The target is a fungal NAD(P)-binding protein: MASSIPVILCGRTEGIGAGVIEALKPEIEVIHFILTPEAGKNQIPALLKGDKNVLSDSGLGSKNYERTAEALLLGAGYSEEEIEEMREASKEVKGVPWLRPDTEKPAPPLGPEYGKALVARIKETMNGLAEKGEMGQDAVVWY

The starting antibody Fv, numbered sequentially along each chain (H: marks heavy, L: light, and target residues have no prefix), is: VH: QVQLVQSGAEVKKPGASVKVSCKAFGYTFTRSTLHWVRQAPGQGLEWVGWIIPYNGKINYAQKFQGRVTMTRDTSISTAYMELSRLRSDDTAVYYCARYDQRIFALDIWGQGTMVTVSS VL: DIQMTQSPSSVSASVGDRVTIACRASESVDSVLNWYQQRPGKAPQLLIYAADKLQSGVPSRFSGSGSGTDFTLTINSLQPEDFATYYCQQTLYEPSTFGGGTKLEIK

Co-folded model of the target and the binder:
Amino acid sequence: MASSIPVILCGRTEGIGAGVIEALKPEIEVIHFILTPEAGKNQIPALLKGDKNVLSDSGLGSKNYERTAEALLLGAGYSEEEIEEMREASKEVKGVPWLRPDTEKPAPPLGPEYGKALVARIKETMNGLAEKGEMGQDAVVWY
Amino acid sequence: QVQLVQSGAEVKKPGASVKVSCKAFGYTFTRSTLHWVRQAPGQGLEWVGWIIPYNGKINYAQKFQGRVTMTRDTSISTAYMELSRLRSDDTAVYYCARYDQRIFALDIWGQGTMVTVSS
Amino acid sequence: DIQMTQSPSSVSASVGDRVTIACRASESVDSVLNWYQQRPGKAPQLLIYAADKLQSGVPSRFSGSGSGTDFTLTINSLQPEDFATYYCQQTLYEPSTFGGGTKLEIK
């Protein structure tokens, strides 16, 4: 692709999130970072509607709100109930894929190698969605 | 029933080696990192290192570099920790513990293996 | 390496008391902080993960709070079975490190 894919990143750790954001460049631009499910319930629907005035609880992300996210990327630190609540809050808006880590895949413990493993898996999964023409779907996709 | 079952107590002389085993039951052994943690009598918990059973990748605490070797045999869902050139201050209970990547914590612990190093 | 400092190193309390145990990290560990209980002669058991989330099967009298560098484990209405040593652990950065422990004695 000639330009980056804009996304929202949800993660429980800003330190890991910062590293992931940097390693996703240039292919993927994280425009907004969300820490908590409560923030996700409020901010994700607004961002997907194209609201340019969403306030962030994090300094992470490009904050390039002229772009609308084409996917959500989630870390492992969210329960099924938390994910369901965030998806329910966004049910009335444009559907995009929600990429969740497949925790049945082996991964190193948190640290530098963990972030690298997530980035590699995210990029592989996003490329697969693009090749199949599936970036416009409202679905949970496992990476 | 998820559990980790360790080999029995060992008594060793200074300069010897010990190899402790840790067998996993009730979960897919290759999907979770396995940590080793030790505890000297009356002391706190001390991290020794981890192994990723899927590919055998390891990370050891600096204190044990050159003396510890962690391996696994995925065909029998068993991890091993070998500590060489034993000295009296290696006397401790050695635990294996499963790392749960969903919660970033050690959620299942083995019963521990007492290793006593005495002349 | 991130140093984890627990205080107090020991505490004596009566059944029914509220006990608070502190854990301080030398650098921010966000909320990636776990608490373990170890009864005498037993392996440690996970009580709390992600600073404030109870592991399945842990009584609700246990709670955790904090983020960044300062964390607290609270036991409300202390019971005789709570006689144990408690350890905090950070798992955000390698090497993962434990606090020195807090021994809780029931009078």
């Amino acid at each position: 692709m000639a330009s980056s894919i804009p996304v929202i990143l949800c993660g429980r750790t800003e330190g890991i999130g910062a590293g992931v954001i940097e390693a996703l460049k240039p292919e993927i631009e994280v425009i907004h970072f969300i820490l908590t499910p409560e923030a996700g319930k409020n901010q994700i629907p607004a961002l997907l509607k194209g609201d340019k005035n969403v306030l962030s609880d994090s300094g992470l992300g490009s904050k390039n709100y002229e772009r609308t996210a084409e996917a959500l990327l989630l870390g492992a630190g969210y329960s099924e109930e938390e994910i369901e609540e965030m998806r329910e809050a966004s049910k009335e808006v444009k559907g995009v894929p929600w990429l969740r880590p497949d925790t049945e895949k082996p991964a190193p413990p948190l640290g530098p190698e963990y972030g690298k493993a997530l980035v590699a898996r995210i990029k592989e999964t996003m490329n697969g969605l693009a090749e199949k023409g599936e970036m416009g779907q409202d679905a949970v996709v496992w990476y | 029933q998820v559990q980790l079952v360790q080999s029995g107590a060992e008594v060793k002389k200074p300069g010897a080696s010990v190899k402790v085993s840790c067998k996993a039951f009730g979960y897919t052994f290759t999907r979770s990192t396995l940590h080793w943690v030790r505890q000297a009598p009356g002391q706190g918990l001390e991290w020794v290192g981890w192994i990723i059973p899927y590919n055998g990748k390891i990370n050891y605490a600096q204190k044990f570099q050159g003396r510890v070797t962690m391996t696994r045999d995925t065909s029998i869902s068993t991890a091993y920790m070998e500590l060489s050139r034993l000295r009296s201050d290696d006397t401790a209970v050695y635990y294996c513990a499963r790392y749960d990547q969903r919660i970033f914590a050690l959620d299942i612990w083995g019963q521990g293996t007492m290793v006593t190093v005495s002349s | 390496d991130i140093q984890m400092t627990q205080s107090p190193s020991s505490v004596s309390a009566s059944v029914g008391d509220r006990v608070t145990i502190a854990c301080r990290a030398s650098e921010s560990v966000d909320s990636v902080l776990n608490w373990y209980q170890q009864r005498p002669g037993k392996a440690p058991q996970l009580l709390i993960y992600a600073a404030d989330k109870l592991q399945s099967g842990v009584p609700s009298r246990f709670s955790g709070s904090g983020s960044g560098t300062d964390f607290t484990l609270t036991i409300n209405s202390l019971q005789p079975e709570d006689f144990a040593t408690y350890y905090c652990q950070q798992t955000l950065y390698e090497p993962s490190t434990f606090g020195g422990g807090t021994k809780l004695e029931i009078k």

All structures and binding outcomes here come from computation, and none has been measured.

What happens when H:Y99N replaces a tyrosine in CDR-H3 with asparagine?

Computed binding goes down sharply. In the starting design, H:Y99 rests against target P109 and hydrogen-bonds to the backbone of L110. Asparagine is probably too short to do both jobs, though the mutant cannot be placed reliably on the target, so its contacts are unknown. The starting design remains the template, the best design so far and the basis for the next mutant.

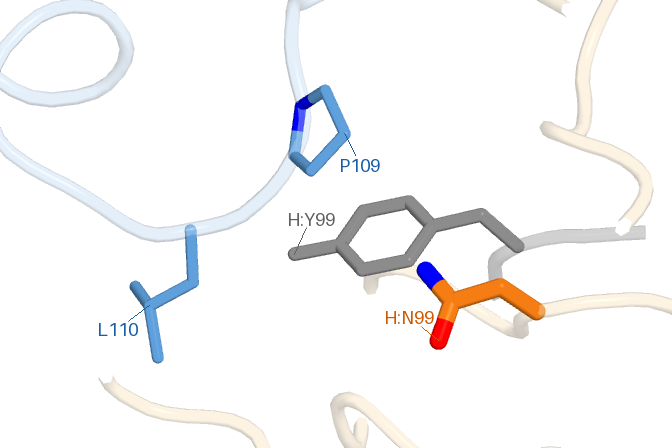
H:Y99N is shown with the old side chain in gray, the new one in orange, and target P109 and L110 in blue. Each close-up shows one of several predicted models, with close polar atoms joined by dashes; the description keeps to bonds found in a majority of the models.

How does the design respond to L:D30E, which lengthens an acidic side chain in CDR-L1?

The mutation is expected to enhance affinity. L:D30 hydrogen-bonds to the backbone of target E14. Glutamate keeps that bond, also reaches the backbone of G15, and lies against T13 and E14. The extra methylene seems to bring the carboxylate closer to the start of a helix, where exposed backbone NH groups suit a negative charge. This mutant becomes the template.

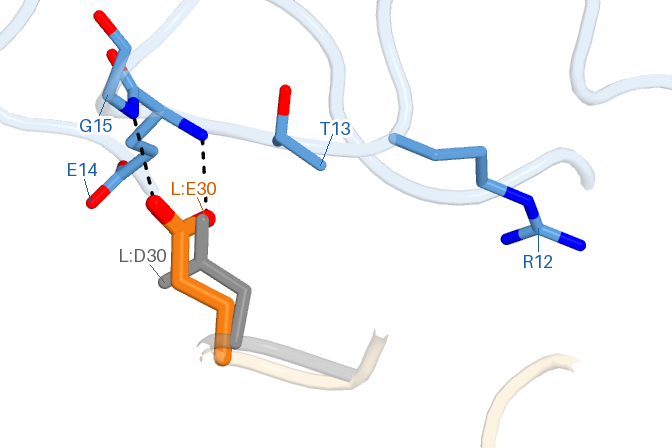
L:D30E is shown beside target R12, T13, E14 and G15.

What follows when L:E94V exchanges a glutamate in CDR-L3 for valine?

Computed binding goes up. L:E94 only grazes target P109 and L110, and valine only grazes L110, so direct contacts do little to explain the gain. One possibility is that a charged group is costly beside these nonpolar residues, while a small hydrophobic one is not. L:E94V joins L:D30E in the template.

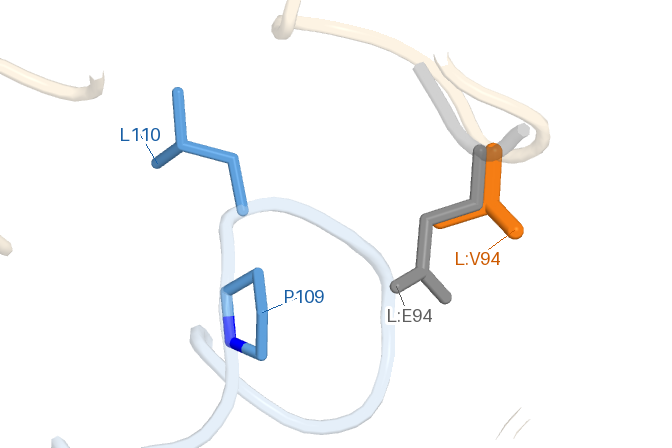
L:E94V appears with target P109 and L110.

With L:V94 in place, what does L:E30D do by returning CDR-L1 to aspartate?

It is expected to reduce affinity greatly. Aspartate still touches target T13 and bonds to the E14 backbone, but gives up the G15 hydrogen bond and the packing against E14. New contacts elsewhere, H:F104 with A76 and L:L92 with I16, do not compensate. This supports the idea that reach matters here, since the charge is unchanged. The template keeps L:E30.

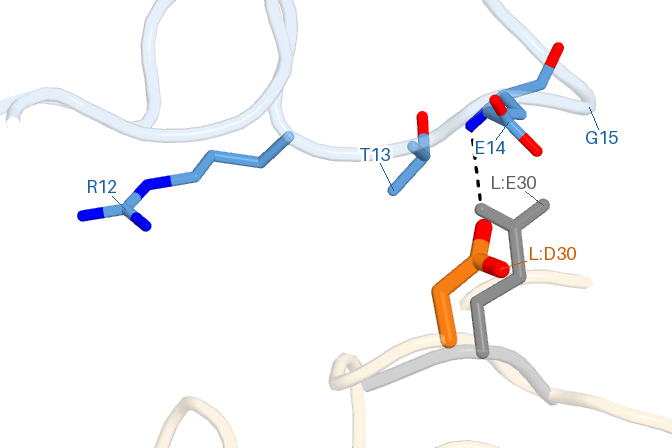
L:E30D is drawn with target R12, T13, E14 and G15.

How does H:K57M, a change from lysine to methionine in CDR-H2, affect the design?

Computed binding stays about the same. H:K57 forms a salt bridge with target E113, whereas methionine makes no lasting contact with the target. The bridge apparently contributes little overall, as is common when water can solvate both charges nearly as well as they satisfy each other. The template retains lysine.

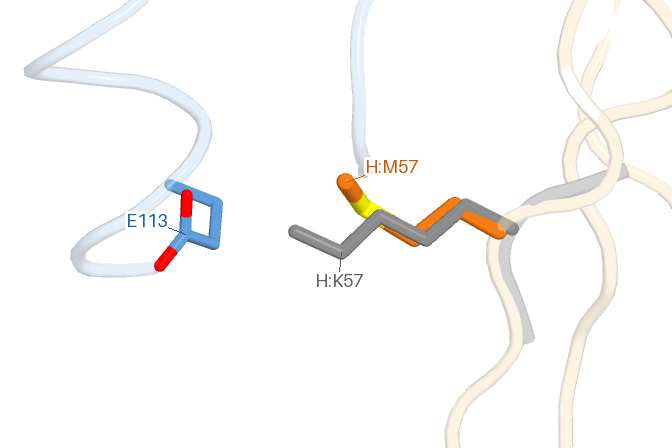
H:K57M is shown with target E113.

What is the effect of H:Y99M, which puts a flexible, nonpolar side chain into CDR-H3?

A large reduction in affinity is expected. Methionine merely brushes target L110, without tyrosine's packing against P109 or its backbone hydrogen bond. Nearby, H:T33 loses its contacts with A107 and P109, and H:I52 shifts from P108 to P109. Added contacts from H:R102 to A76 and from H:F104 to Y114 do not make up the loss. Taken with H:Y99N, this suggests that the site needs tyrosine's combination of ring and hydroxyl, and H:Y99 stays.

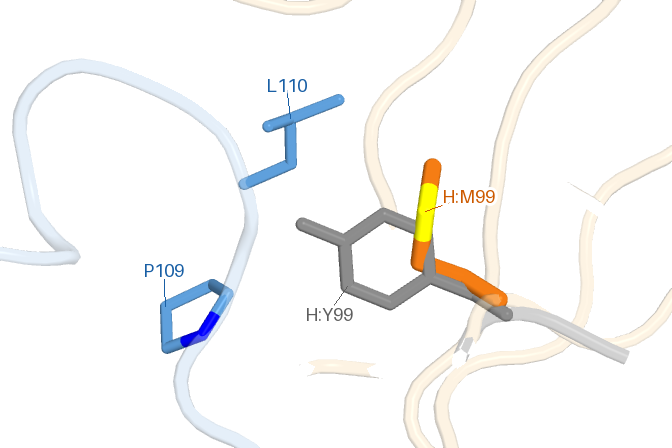
H:Y99M appears beside target P109 and L110.

Where does L:L92D, replacing a leucine in CDR-L3 with aspartate, leave the design?

Computed binding goes down steeply. L:L92 sits against target T13 in the template, but the mutant has no dependable modelled arrangement to compare with it. A plausible reading is that aspartate removes useful nonpolar surface and puts a charge where it is poorly accommodated. The mutation is not carried forward.

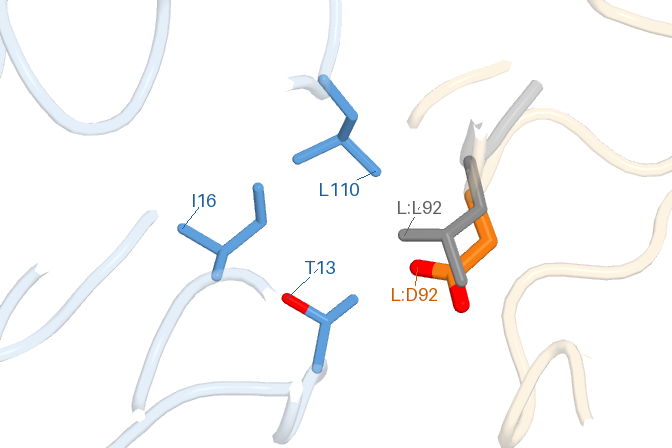
L:L92D is drawn with target T13, I16 and L110.

What comes of H:R102N, which trades an arginine in CDR-H3 for a shorter, neutral asparagine?

Predicted affinity is essentially unchanged. Both side chains lie against target T103. The mutant adds a hydrogen bond between its own backbone and that of G77, and H:F104 gains contact with A76, yet these bring no clear benefit. Arginine's length and charge appear dispensable. The template stays as it is.

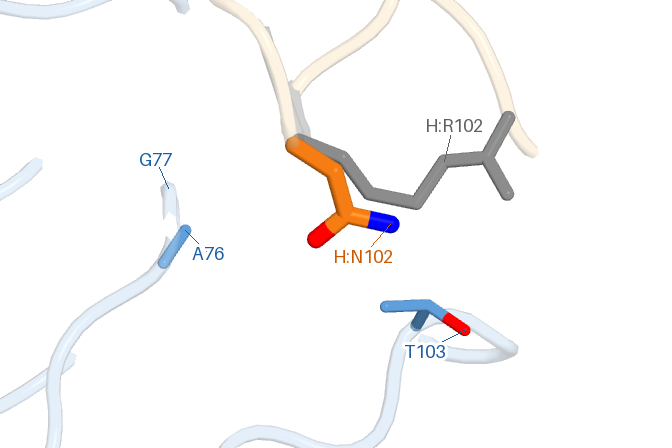
H:R102N is shown near target A76, G77 and T103.

How does the mutant H:I52L fare, with the branch of a CDR-H2 side chain moved outward by one carbon?

Its computed binding goes up. H:I52 contacts target P108, while leucine settles against P106 and A107 in the same proline-rich loop. The gain comes even though H:T33 loses its hydrogen bond to the A107 backbone. Because the two isomers are alike in size and hydrophobicity, a better match of shape is the likely cause. H:I52L enters the template alongside both light-chain mutations.

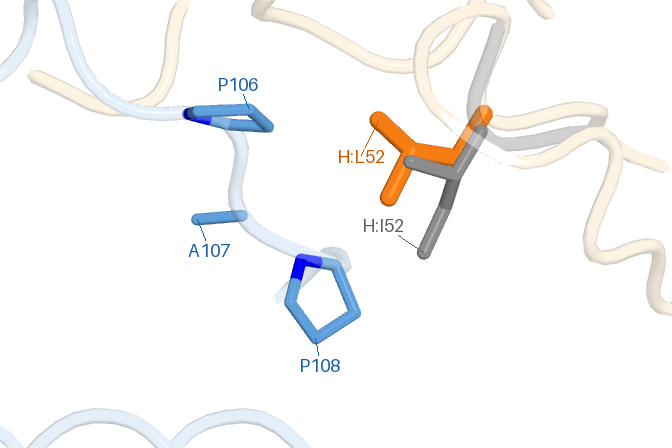
H:I52L appears with target P106, A107 and P108.

What happens when H:Q101S shortens a polar side chain in CDR-H3?

This mutation is expected to reduce affinity. H:Q101 hydrogen-bonds to the backbones of target T103 and K105 and also leans on T103. Serine does none of this and only skims A76, while H:K57 gains some packing against E113. Serine can form hydrogen bonds, but it seems unable to span the distance to this loop. Glutamine is kept.

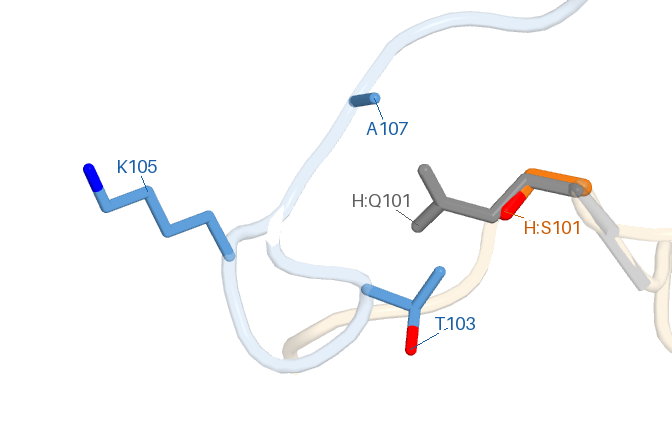
H:Q101S is drawn beside target T103, K105 and A107.

What does trimming a CDR-H1 threonine to alanine, H:T33A, do?

Computed binding holds roughly level. In the current template, H:T33 touches target P108 and P109. Alanine retains the P109 contact, while H:L52 picks up P108 and H:K57 comes to rest against E113. The neighboring leucine may be covering for the lost bulk, and the threonine hydroxyl looks unnecessary in this setting. With no gain, the template keeps H:T33.

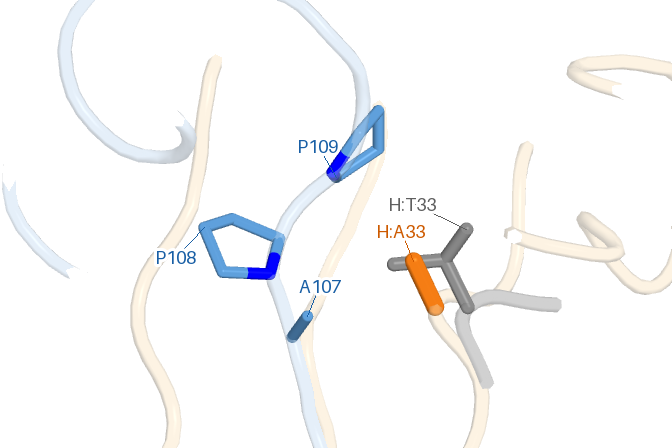
H:T33A is shown with target A107, P108 and P109.

How does L:L92F, which brings an aromatic ring into CDR-L3, compare with the template?

Computed binding goes down. Phenylalanine contacts target T13 just as leucine does, but H:F104 loses its contact with G77. The larger ring may disturb the seating of the adjacent CDR-H3 loop. Considered with L:L92D, the result suggests a preference for a nonpolar side chain of moderate size, and leucine remains.

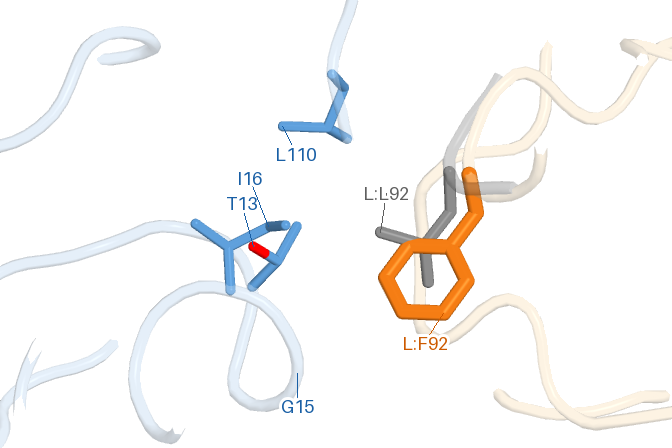
L:L92F appears among target T13, G15, I16 and L110.

What results from H:S32N, a swap of serine for asparagine in CDR-H1?

Affinity is expected to stay much the same. Neither residue makes a persistent contact with the target, so there is probably little for this modest polar change to add or disrupt. Belonging to a CDR does not by itself put a residue in the interface. The template is unaltered.

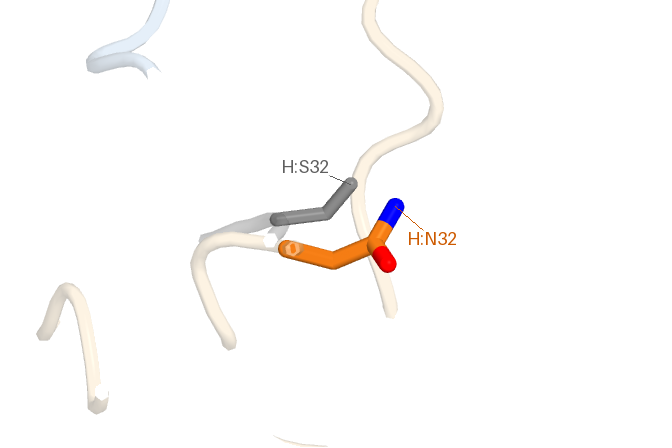
H:S32N is shown with no target residue near enough to draw.

How does the design respond when H:R102S places a small serine in CDR-H3?

There is no appreciable change in computed binding. Arginine's packing against target T103 gives way to glancing contacts with A76, G77 and T103. As with H:R102N, losing the positive charge has no evident cost, and close packing against T103 from this position now looks optional too. H:R102 stays in the template.

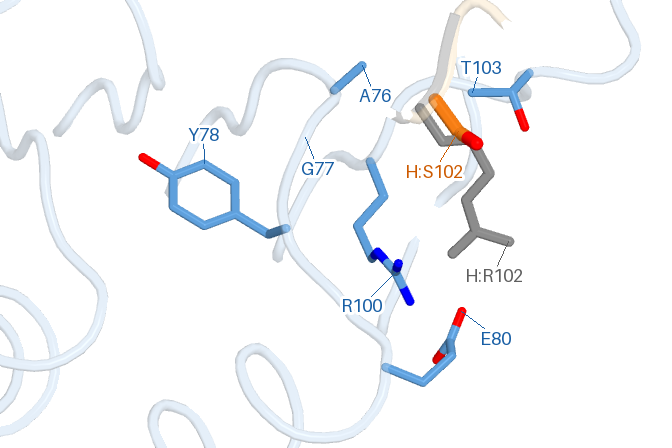
H:R102S is drawn with nearby target residues, including A76, G77 and T103.

What follows from H:F104I, which replaces an aromatic side chain in CDR-H3 with a branched aliphatic one?

The mutation is expected to reduce affinity substantially. H:F104 spans target A76, G77 and L110, whereas isoleucine holds on to L110 alone. A flat ring can lie close to the backbone at alanine and glycine, and it probably bridges these separate target loops in a way the shorter isoleucine cannot. Phenylalanine is retained.

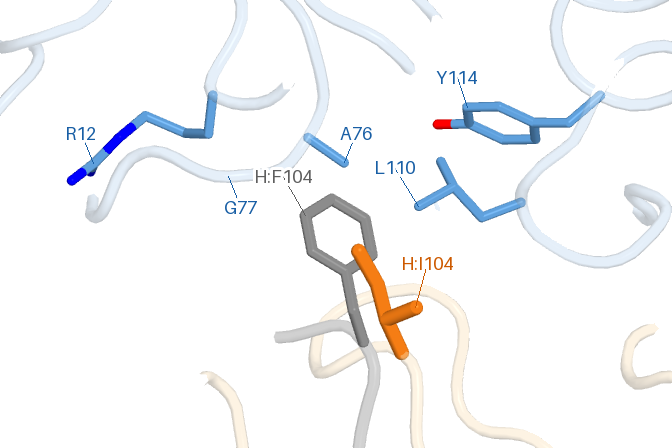
H:F104I appears with target R12, A76, G77, L110 and Y114.

What is the effect of H:R102H, which exchanges the arginine in CDR-H3 for histidine?

Computed binding goes down. Histidine gives up the packing against target T103, forms a backbone-to-backbone hydrogen bond with G77, and bonds to the backbone of Y78. These contacts do not readily explain the decline, since asparagine also bonds to G77 and serine largely leaves T103, both without penalty. The rigid ring may fit awkwardly here. The mutation is not adopted.

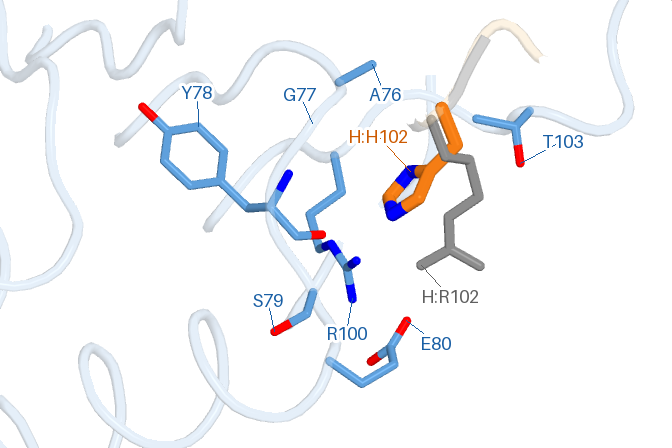
H:R102H is shown with nearby target residues, including G77, Y78 and T103.

The best design overall carries H:I52L, L:D30E and L:E94V. Its computed binding is far above that of the starting design, and its interface is predicted with confidence.

Its sequence is: VH: QVQLVQSGAEVKKPGASVKVSCKAFGYTFTRSTLHWVRQAPGQGLEWVGWILPYNGKINYAQKFQGRVTMTRDTSISTAYMELSRLRSDDTAVYYCARYDQRIFALDIWGQGTMVTVSS VL: DIQMTQSPSSVSASVGDRVTIACRASESVESVLNWYQQRPGKAPQLLIYAADKLQSGVPSRFSGSGSGTDFTLTINSLQPEDFATYYCQQTLYVPSTFGGGTKLEIK

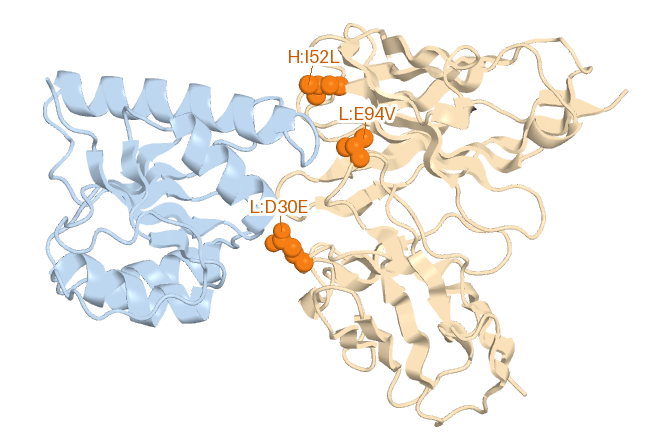
The whole final complex is shown with the target in pale blue, the binder in pale orange, and the side chains changed by H:I52L, L:D30E and L:E94V as orange spheres.

Against this target, the predictions favor a binder that covers the proline-rich loop from P106 to L110 with well-shaped nonpolar surfaces and reaches exposed backbone with long polar side chains. In the heavy chain, that means tyrosine at H:99 to meet P109 and the L110 backbone, phenylalanine at H:104 to bridge A76, G77 and L110, glutamine at H:101 for the T103 and K105 backbones, and leucine at H:52 against P106 and A107. H:W50 and H:Y54 also line the prolines in the model, though no mutant tests them. In the light chain, the predictions favor glutamate at L:30 for the backbone of E14 and G15, leucine at L:92 beside T13, and valine over glutamate at L:94.

The changes predicted to hurt are removing the aromatic side chains at H:99 or H:104, shortening L:E30 or H:Q101, placing aspartate or a bulky ring at L:92, and putting histidine at H:102. There is more freedom at H:32, H:33 and H:57, where the replacements tried leave computed binding about level, as do asparagine and serine at H:102.